# Shaping a minibinder against phage GemA

The starting design is a helical minibinder of 92 residues that rests its first and fourth helices, and the loop leading into the fourth, against the GemA protein of an Escherichia phage.

Target sequence: MSRTSLIKLIHVARRELQLDDDTYRAFLMQKTGKISCRELTVTQLEQVLDAMKERGFKKLNKYPRRRFKEHVTPREKVYKIWQQMAEDGFITDGGDVALDKYVQRLTAKRNGGQGVSTLAWCHGESLQVVLETLKQWHIRCIREAFSRHGLPLPVSPSGRELRGYDAMTAAYAHARKTRRMAQ

Starting design: SLEDEFSDEAIYEAAQLVAELKDELSDDEEEFERQLSESREEFRQEFAAEGLSERLYEVALRVVREARERGYDSEDDIYDLLRFWIERVYGN

In silico complex, binder last:
């Protein structure tokens, strides 16, 4: 098993065992004399993983390498998020014309009144700003939806509030599926 | 070229390294900064070992902090932050 794969599997195990930072670091120190996996040999990493199995971590599968994952372009991701927000009921029109109007308004505000006319003309930093702004808006809509349904904000297995886009959208999708949450 | 240095594959590999380092660092801000400072050279050598550029390493260091601040844990969210900073710092 590669060094990278072992480190990833240890991180999965840490999350599944709900080890906080202090407990995880103490565990590494006890087993290896180091506080970071980056200082460990492959043999030591295997020993750490074996010790985590003894604490109840079930080895499900070798952690898959993500290097071969096909990646969605930033522009494609903006389209997908817009469509998802419409499917979630947070916006009324998931079409390209409505998205272009949003992009124009957003970029006009940041450029002092002169907006980019369509998403297709957004490039470089402007495109990345649109993407991140849309992600944050979607997160805010999700938080408001949890509040409207009287549900606590989603937390990680360790009990920390979820704040990342992928984590928040996954938590919302799960909540809709299991609790029949309305928008 | 800039496109070769910052290819999708290179940025995605950098995102994996950022995610791994971020997971190893403390949630406490003072301890996080101390641990990050202590880890910088090892992190740089990991980039070199993977054939990733010095400029991508420098962006990745920024992104470790920002991903922590935003709570971005997934490789895809970290990829987006890397591309944002690449365009901000090195884009034309």
């Amino acid at each position: 098993m590669s060094r990278t794969s072992l480190i990833k599997l240890i991180h999965v195990a840490r999350r599944e065992l709900q080890l906080d930072d202090d407990t995880y670091r103490a565990f590494l120190m006890q087993k290896t004399g180091k506080i970071s996996c980056r200082e460990l040999t492959v043999t030591q990493l295997e020993q750490v993983l074996d010790a985590m199995k003894e604490r109840g971590f079930k080895k499900l599968n070798k952690y898959p390498r993500r290097r071969f994952k096909e990646h969605v372009t930033p522009r494609e991701k903006v389209y997908k998020i817009w469509q998802q927000m419409a499917e979630d009921g947070f916006i009324t029109d998931g079409g390209d014309v409505a998205l272009d109007k949003y992009v124009q308004r957003l970029t006009a505000k940041r450029n002092g009144g002169q907006g980019v006319s369509t998403l297709a003309w957004c490039h470089g930093e402007s495109l990345q700003v649109v993407l991140e702004t849309l992600k944050q808006w979607h997160i805010r809509c999700i938080r408001e939806a949890f509040s409207r349904h009287g549900l606590p904000l989603p937390v990680s297995p360790s009990g920390r509030e979820l704040r990342g886009y992928d984590a928040m959208t996954a938590a919302y999708a799960h909540a809709r599926k299991t609790r029949r949450m309305a928008q | 070229s800039l496109e070769d240095e910052f290819s999708d594959e290179a940025i995605y590999e950098a995102a994996q390294l950022v995610a791994e380092l971020k997971d190893e660092l403390s949630d406490d801000e003072e301890e996080f900064e101390r641990q990050l400072s202590e880890s910088r050279e090892e992190f740089r050598q990991e980039f070199a070992a993977e054939g990733l550029s010095e400029r991508l390493y420098e962006v990745a260091l920024r992104v470790v902090r920002e991903a922590r601040e935003r709570g971005y844990d997934s490789e895809d969210d970290i990829y987006d932050l890397l591309r944002f900073w690449i365009e901000r710092v090195y884009g034309n």

All structures and effects on binding described here are computed predictions, not measurements.

On binder helix 4, D77 and D80 pair with target K135, while F84 lies against target Q128 and V129. In the preceding loop, G71 and Y72 meet target G164. Binder helix 1 reaches target K8, H11 and R66. This design is the first running best, and substitutions carry forward only when a variant outranks the running best.

## Helices 1 and 4

What happens with Q16R, Y79F and F84Y?

The variant ranks worse. Binder Y84 keeps the phenylalanine's partners and F79 gains target F68, but R16 sits near the likewise positive target R15, and the binder moves. Repulsion may contribute, though no substitution is tested alone.

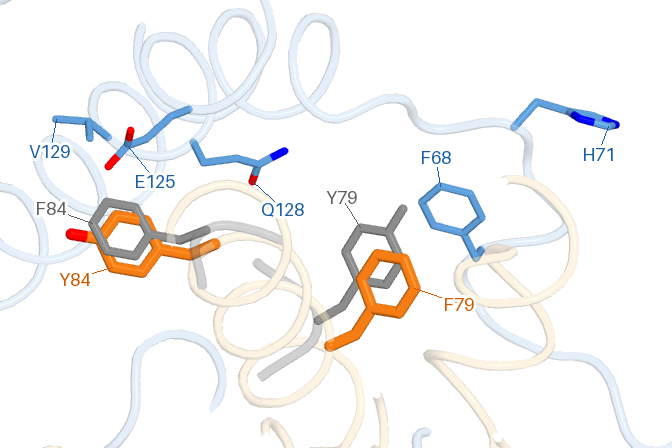
F84Y and Y79F near target F68, Q128 and V129, with old side chains gray, new ones orange and target residues blue. These views use one predicted model apiece and draw its polar contacts as dashes; the text follows the consensus of the predictions, so the two can differ.

How do Q16E and E20D fare?

They rank about the same. Binder E16 forms a salt bridge with target R66, and D20 gives up target K8 for bridges to R14 and R15. Exposed charges are already well solvated, which may explain why pairing them adds little.

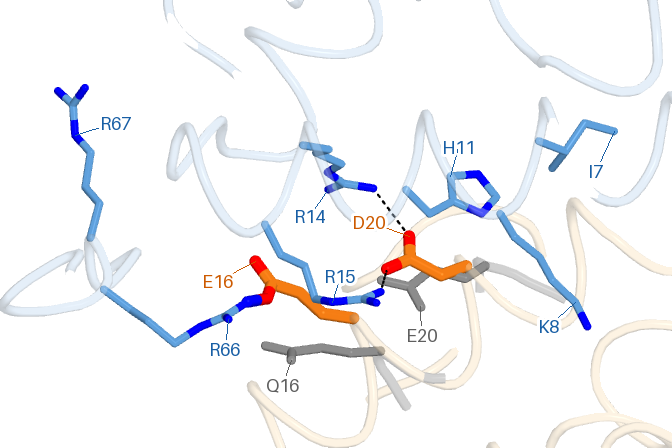
E20D and Q16E with target H11, R14, R15 and R66.

What comes of E24A, D77K and L81A?

This variant ranks far worse, and cannot be placed reliably on GemA. Binder E24 and L81 have only marginal contacts beforehand, whereas D77 pairs with target K135 and hydrogen-bonds to the backbone of Y165 and D166. Reversing that charge is a likely cause, though the alanines may also matter.

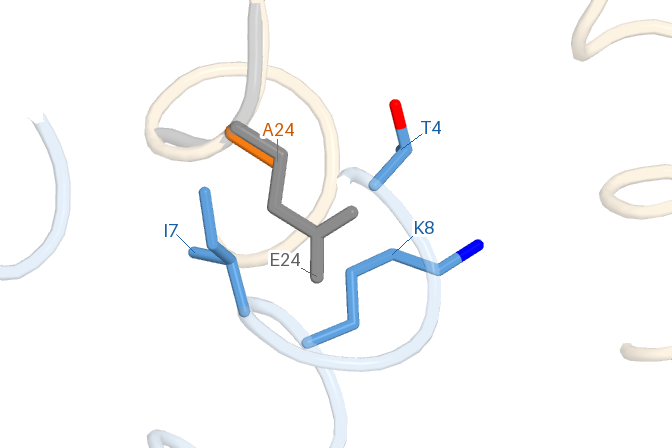
E24A near target T4, I7 and K8, with the old binder overlaid on the new pose.

Where do D23E and A49E leave the design?

Its rank is essentially unchanged. The longer binder E23 reaches beyond target H11 to R25, S36 and C37, while binder E49 finds no lasting partner. Elsewhere, binder R88 loses its salt bridge to target E125, so gains and losses may cancel.

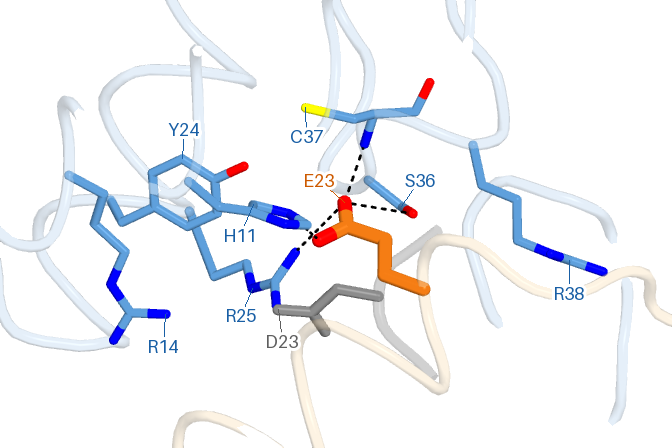
D23E among target H11, R25, S36 and C37.

And if A49E is paired with F84L?

The pair ranks far worse. The binder sits differently, with L84 only grazing target E125 and Q128 where the ring had rested on Q128 and V129. Binder E49 just brushes target K62. Lost packing in this arrangement plausibly accounts for the drop.

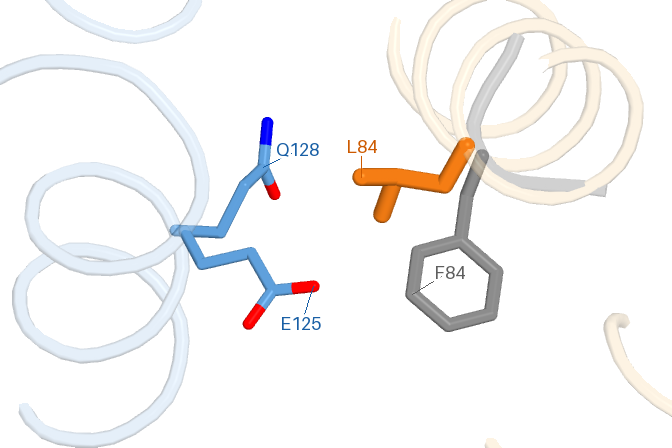
F84L beside target E125 and Q128, with the old binder overlaid on the new pose.

## Helix 2 and the middle of helix 1

What do Q35I and E46Y do?

They probably rank worse. Neither position has a steady contact beforehand. The binder moves, and Y46 meets target L9 and K59 through N61, while binder I35 remains unengaged. These added contacts do not explain the apparent decline.

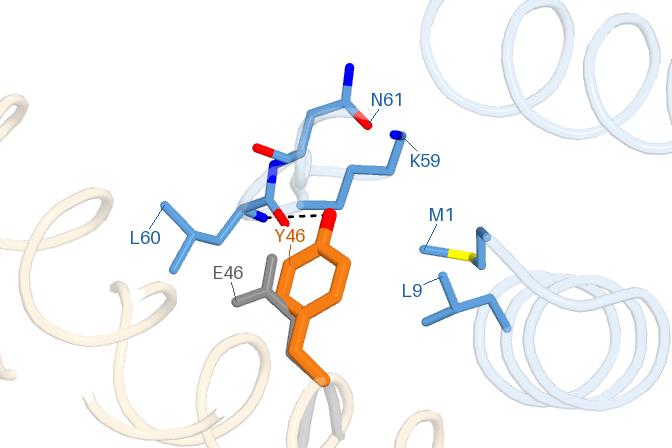
E46Y with target L9, K59, L60 and N61, the old binder overlaid on the new pose.

How does the design respond to Q16D and E20T?

It ranks about level with the running best. Binder D16 gains a salt bridge to target R15, while T20 keeps target K8 but releases H11. Helix 4 also loses some packing, perhaps offsetting the new bridge.

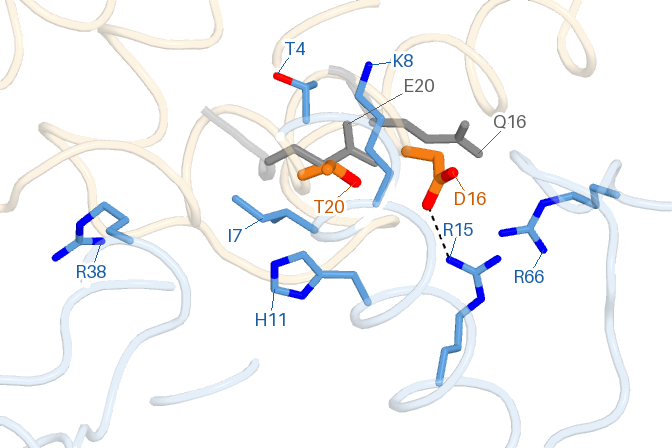
E20T and Q16D near target K8, H11 and R15.

What about Q16E with L17F?

The result ranks far worse. Binder E16 only skims target R67, and binder F17, like the leucine, has no stable partner. Farther away, binder Y72, D77 and D80 lose packing against target E132, Y165 and L131 respectively, suggesting indirect damage.

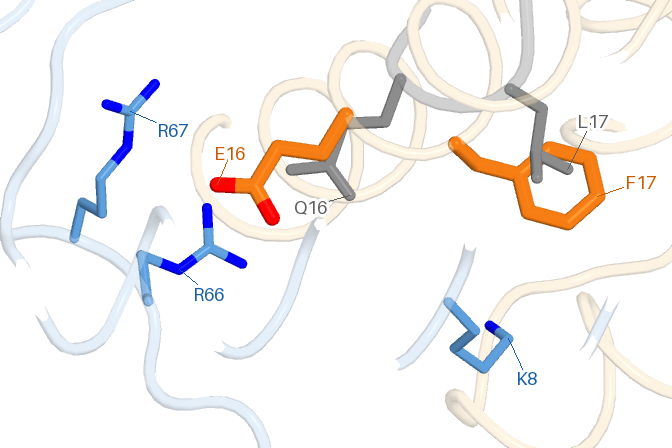
Q16E and L17F with target K8, R66 and R67.

## GemA's N-terminal region and the interface edges

What follows from D23E and E87Y?

This variant ranks slightly better and becomes the running best. Binder E23 adds a salt bridge to target R25 and hydrogen bonds to H11, Y24 and the C37 backbone. Binder Y87 covers target G124, E125 and Q128 as the glutamate did, but without a negative charge beside E125. Either change could help.

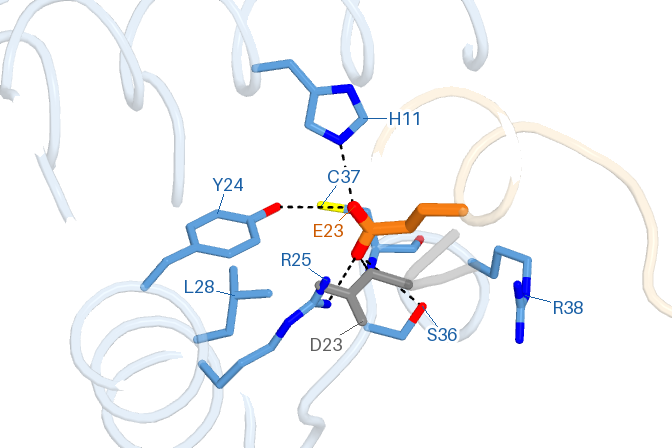
D23E among target H11, Y24, R25 and C37.

How do E24M and E50A compare?

They make no clear difference to the rank. Binder M24 keeps target I7 and K8 and exchanges H11 for T4, while binder A50 gives up a salt bridge to target R15. That bridge appears dispensable here.

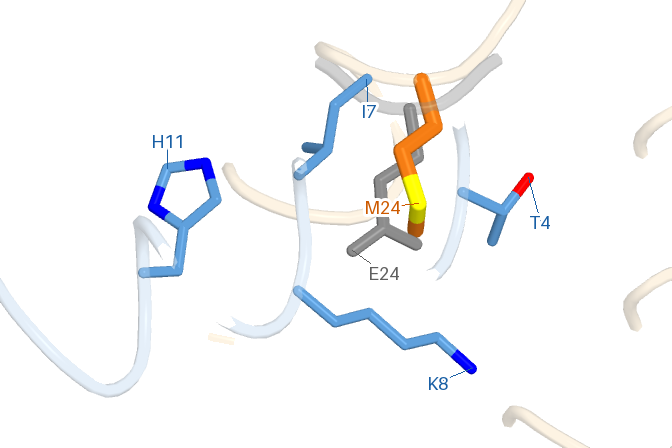
E24M beside target T4, I7, K8 and H11.

What is the effect of A19R, A49E and E69D?

The variant ranks better, and all three substitutions carry forward. Unlike the alanine, binder R19 reaches target D21 in a salt bridge, although it also approaches the positive R14 and R25. Binder D69 retains the backbone hydrogen bond to target R163, and binder E49 has no steady contact. The new bridge may help, but its share is unknown.

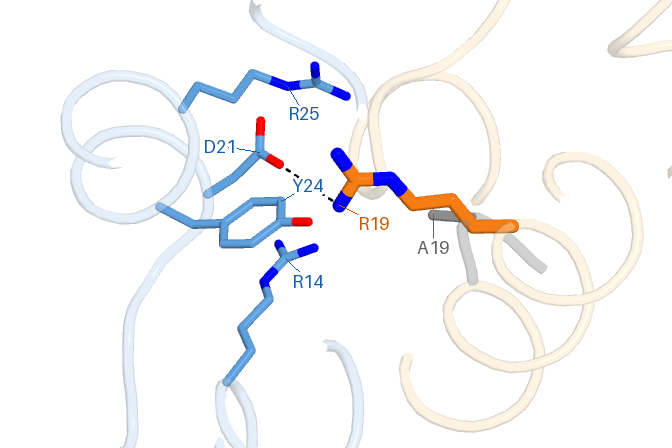
A19R with target R14, D21 and R25.

## Helix 4 and the flanking contacts

Where does a variant with A10D and F84L land?

It ranks better and takes over as the running best. The binder resettles, with L84 against target Q128, V129 and now E132, and binder Y79 against target F68. Position 10 has no steady contact before or after. F84L also appears in a far worse variant above, so its value seems to depend on the surrounding sequence and pose.

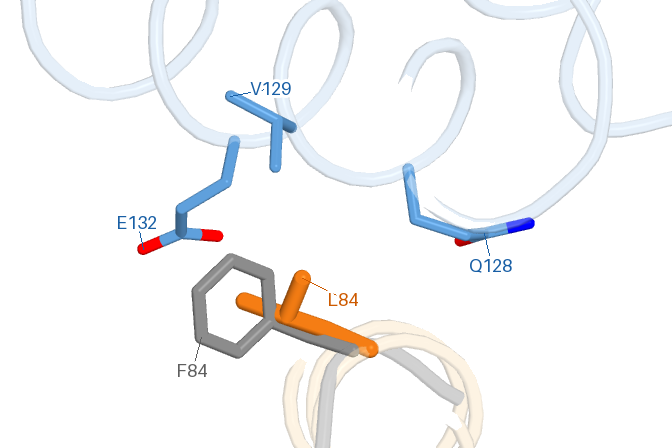
F84L against target Q128, V129 and E132.

What do G71Y, E75Y and D76K bring?

Together they rank far worse. Binder Y71 keeps the backbone bond to target G164, and binder Y75 and K76 find new partners, including target R14 and E70. However, the binder moves and loses hydrogen bonds to target R163 and Y165, which may outweigh those additions.

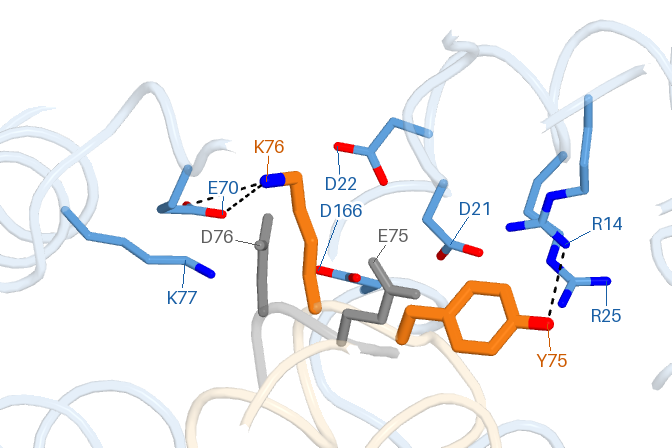
D76K and E75Y near target R14, D21, D22 and E70.

What if R19A and E23D restore two starting residues?

The design ranks slightly worse. In the running best, binder R19 now leans on target Y63 and binder E23 has no steady partner. That arginine contact disappears and, as the binder adjusts, its R70 and L84 lose target E132 and V129 respectively. Any of these losses could contribute.

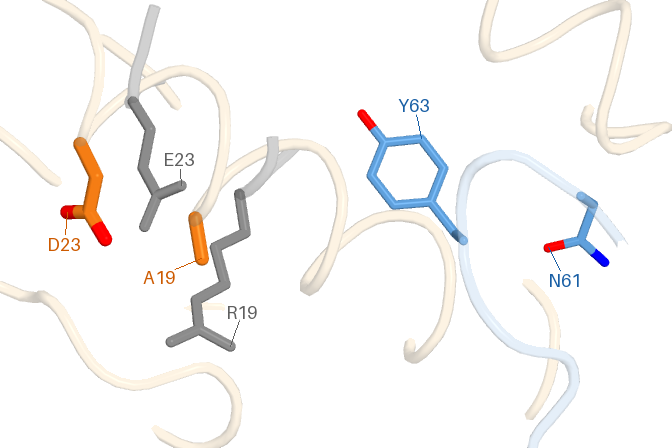
R19A and E23D with target N61 and Y63.

How do D27Q, D76N and L84T turn out?

They rank far worse. Binder N76 replaces a repulsion from target D166 with a hydrogen bond, but Q27 loses the salt bridge to target R160, and the small, polar T84 scarcely reaches target Q128. The displaced binder also loses its backbone bond to target G164. These losses seem to dominate.

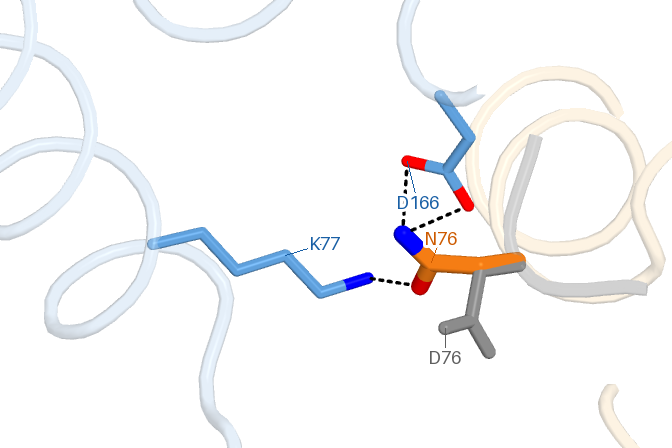
D76N beside target K77 and D166, with the old binder overlaid on the new pose.

What results from Q16W, E20K and E75Y?

The rank stays about the same. As the binder repositions, W16 rests on target R66 instead of R65, and binder K20 leaves target K62, Y63 and R65 for R14 and D21. Binder position 75 remains unengaged. Helix 1 appears to have several comparable arrangements.

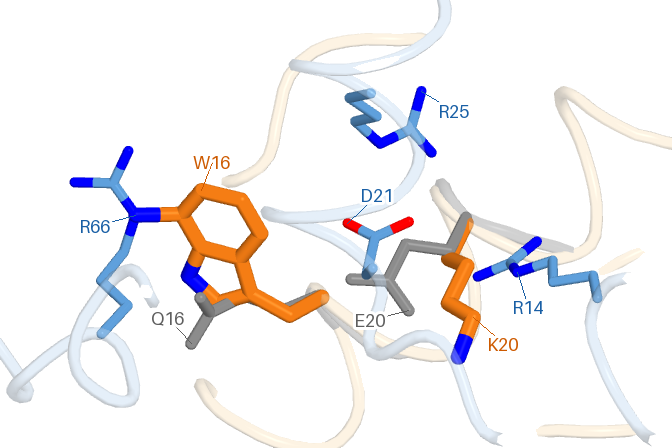
E20K and Q16W near target R14, D21 and R66, with the old binder overlaid on the new pose.

And E50Q with Y87Q?

This variant ranks roughly even with the running best. Binder position 50 remains marginal, and Q87 keeps target G124 and E125 while losing Q128. An aromatic ring at 87 therefore seems optional.

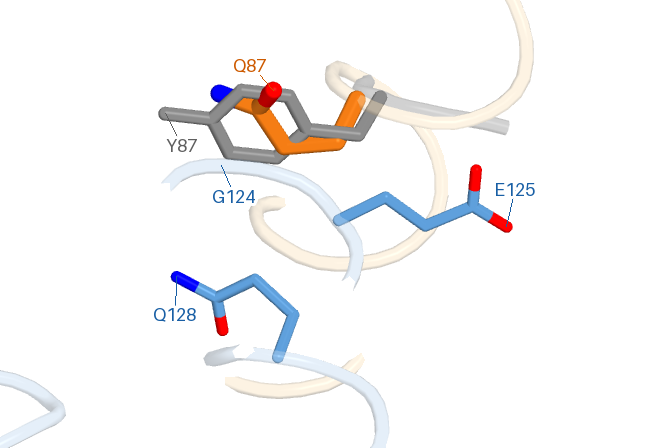
Y87Q with target G124, E125 and Q128, the old binder overlaid on the new pose.

## The whole interface

The overall best design carries A10D, A19R, D23E, A49E, E69D, F84L and E87Y. It ranks far better than the start, and its interface is predicted with confidence.

Final design: SLEDEFSDEDIYEAAQLVRELKEELSDDEEEFERQLSESREEFRQEFAEEGLSERLYEVALRVVREARDRGYDSEDDIYDLLRLWIYRVYGN

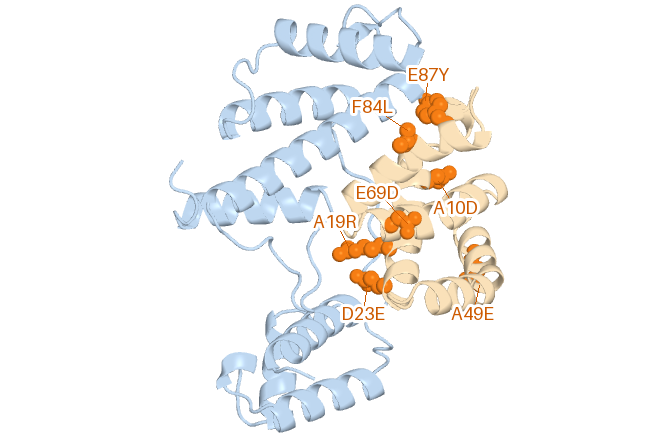
The final complex, with GemA pale blue, the binder pale orange and side chains that differ from the start as orange spheres.

The predictions favor an interface built around binder helix 4 and the loop before it. Acidic side chains suit binder positions 77 and 80, which face target K135, with the latter also reaching target K77. In the loop, binder G71 bonds to the backbone of target G164, binder Y72 offers its hydroxyl to target E132 and Q136, and binder S74 bonds to target D166. An acid at binder 27 complements target R160. These preferences are inferred from contacts and combined substitutions.

At binder 84, the predictions favor a hydrophobic side chain seated on target Q128 and V129, with leucine suitable only in some backgrounds. Uncharged tyrosine or glutamine serves at 87. Helix 1, which ends up along target K62 to F68, accepts more varied chemistry, though not every combination.

The changes to avoid are those that accompany the steepest predicted declines: lysine at binder 76 or 77, a small polar residue at 84, and combinations that loosen the loop or helix 4, even from a distance. Extra salt bridges at the edges often leave the rank unchanged.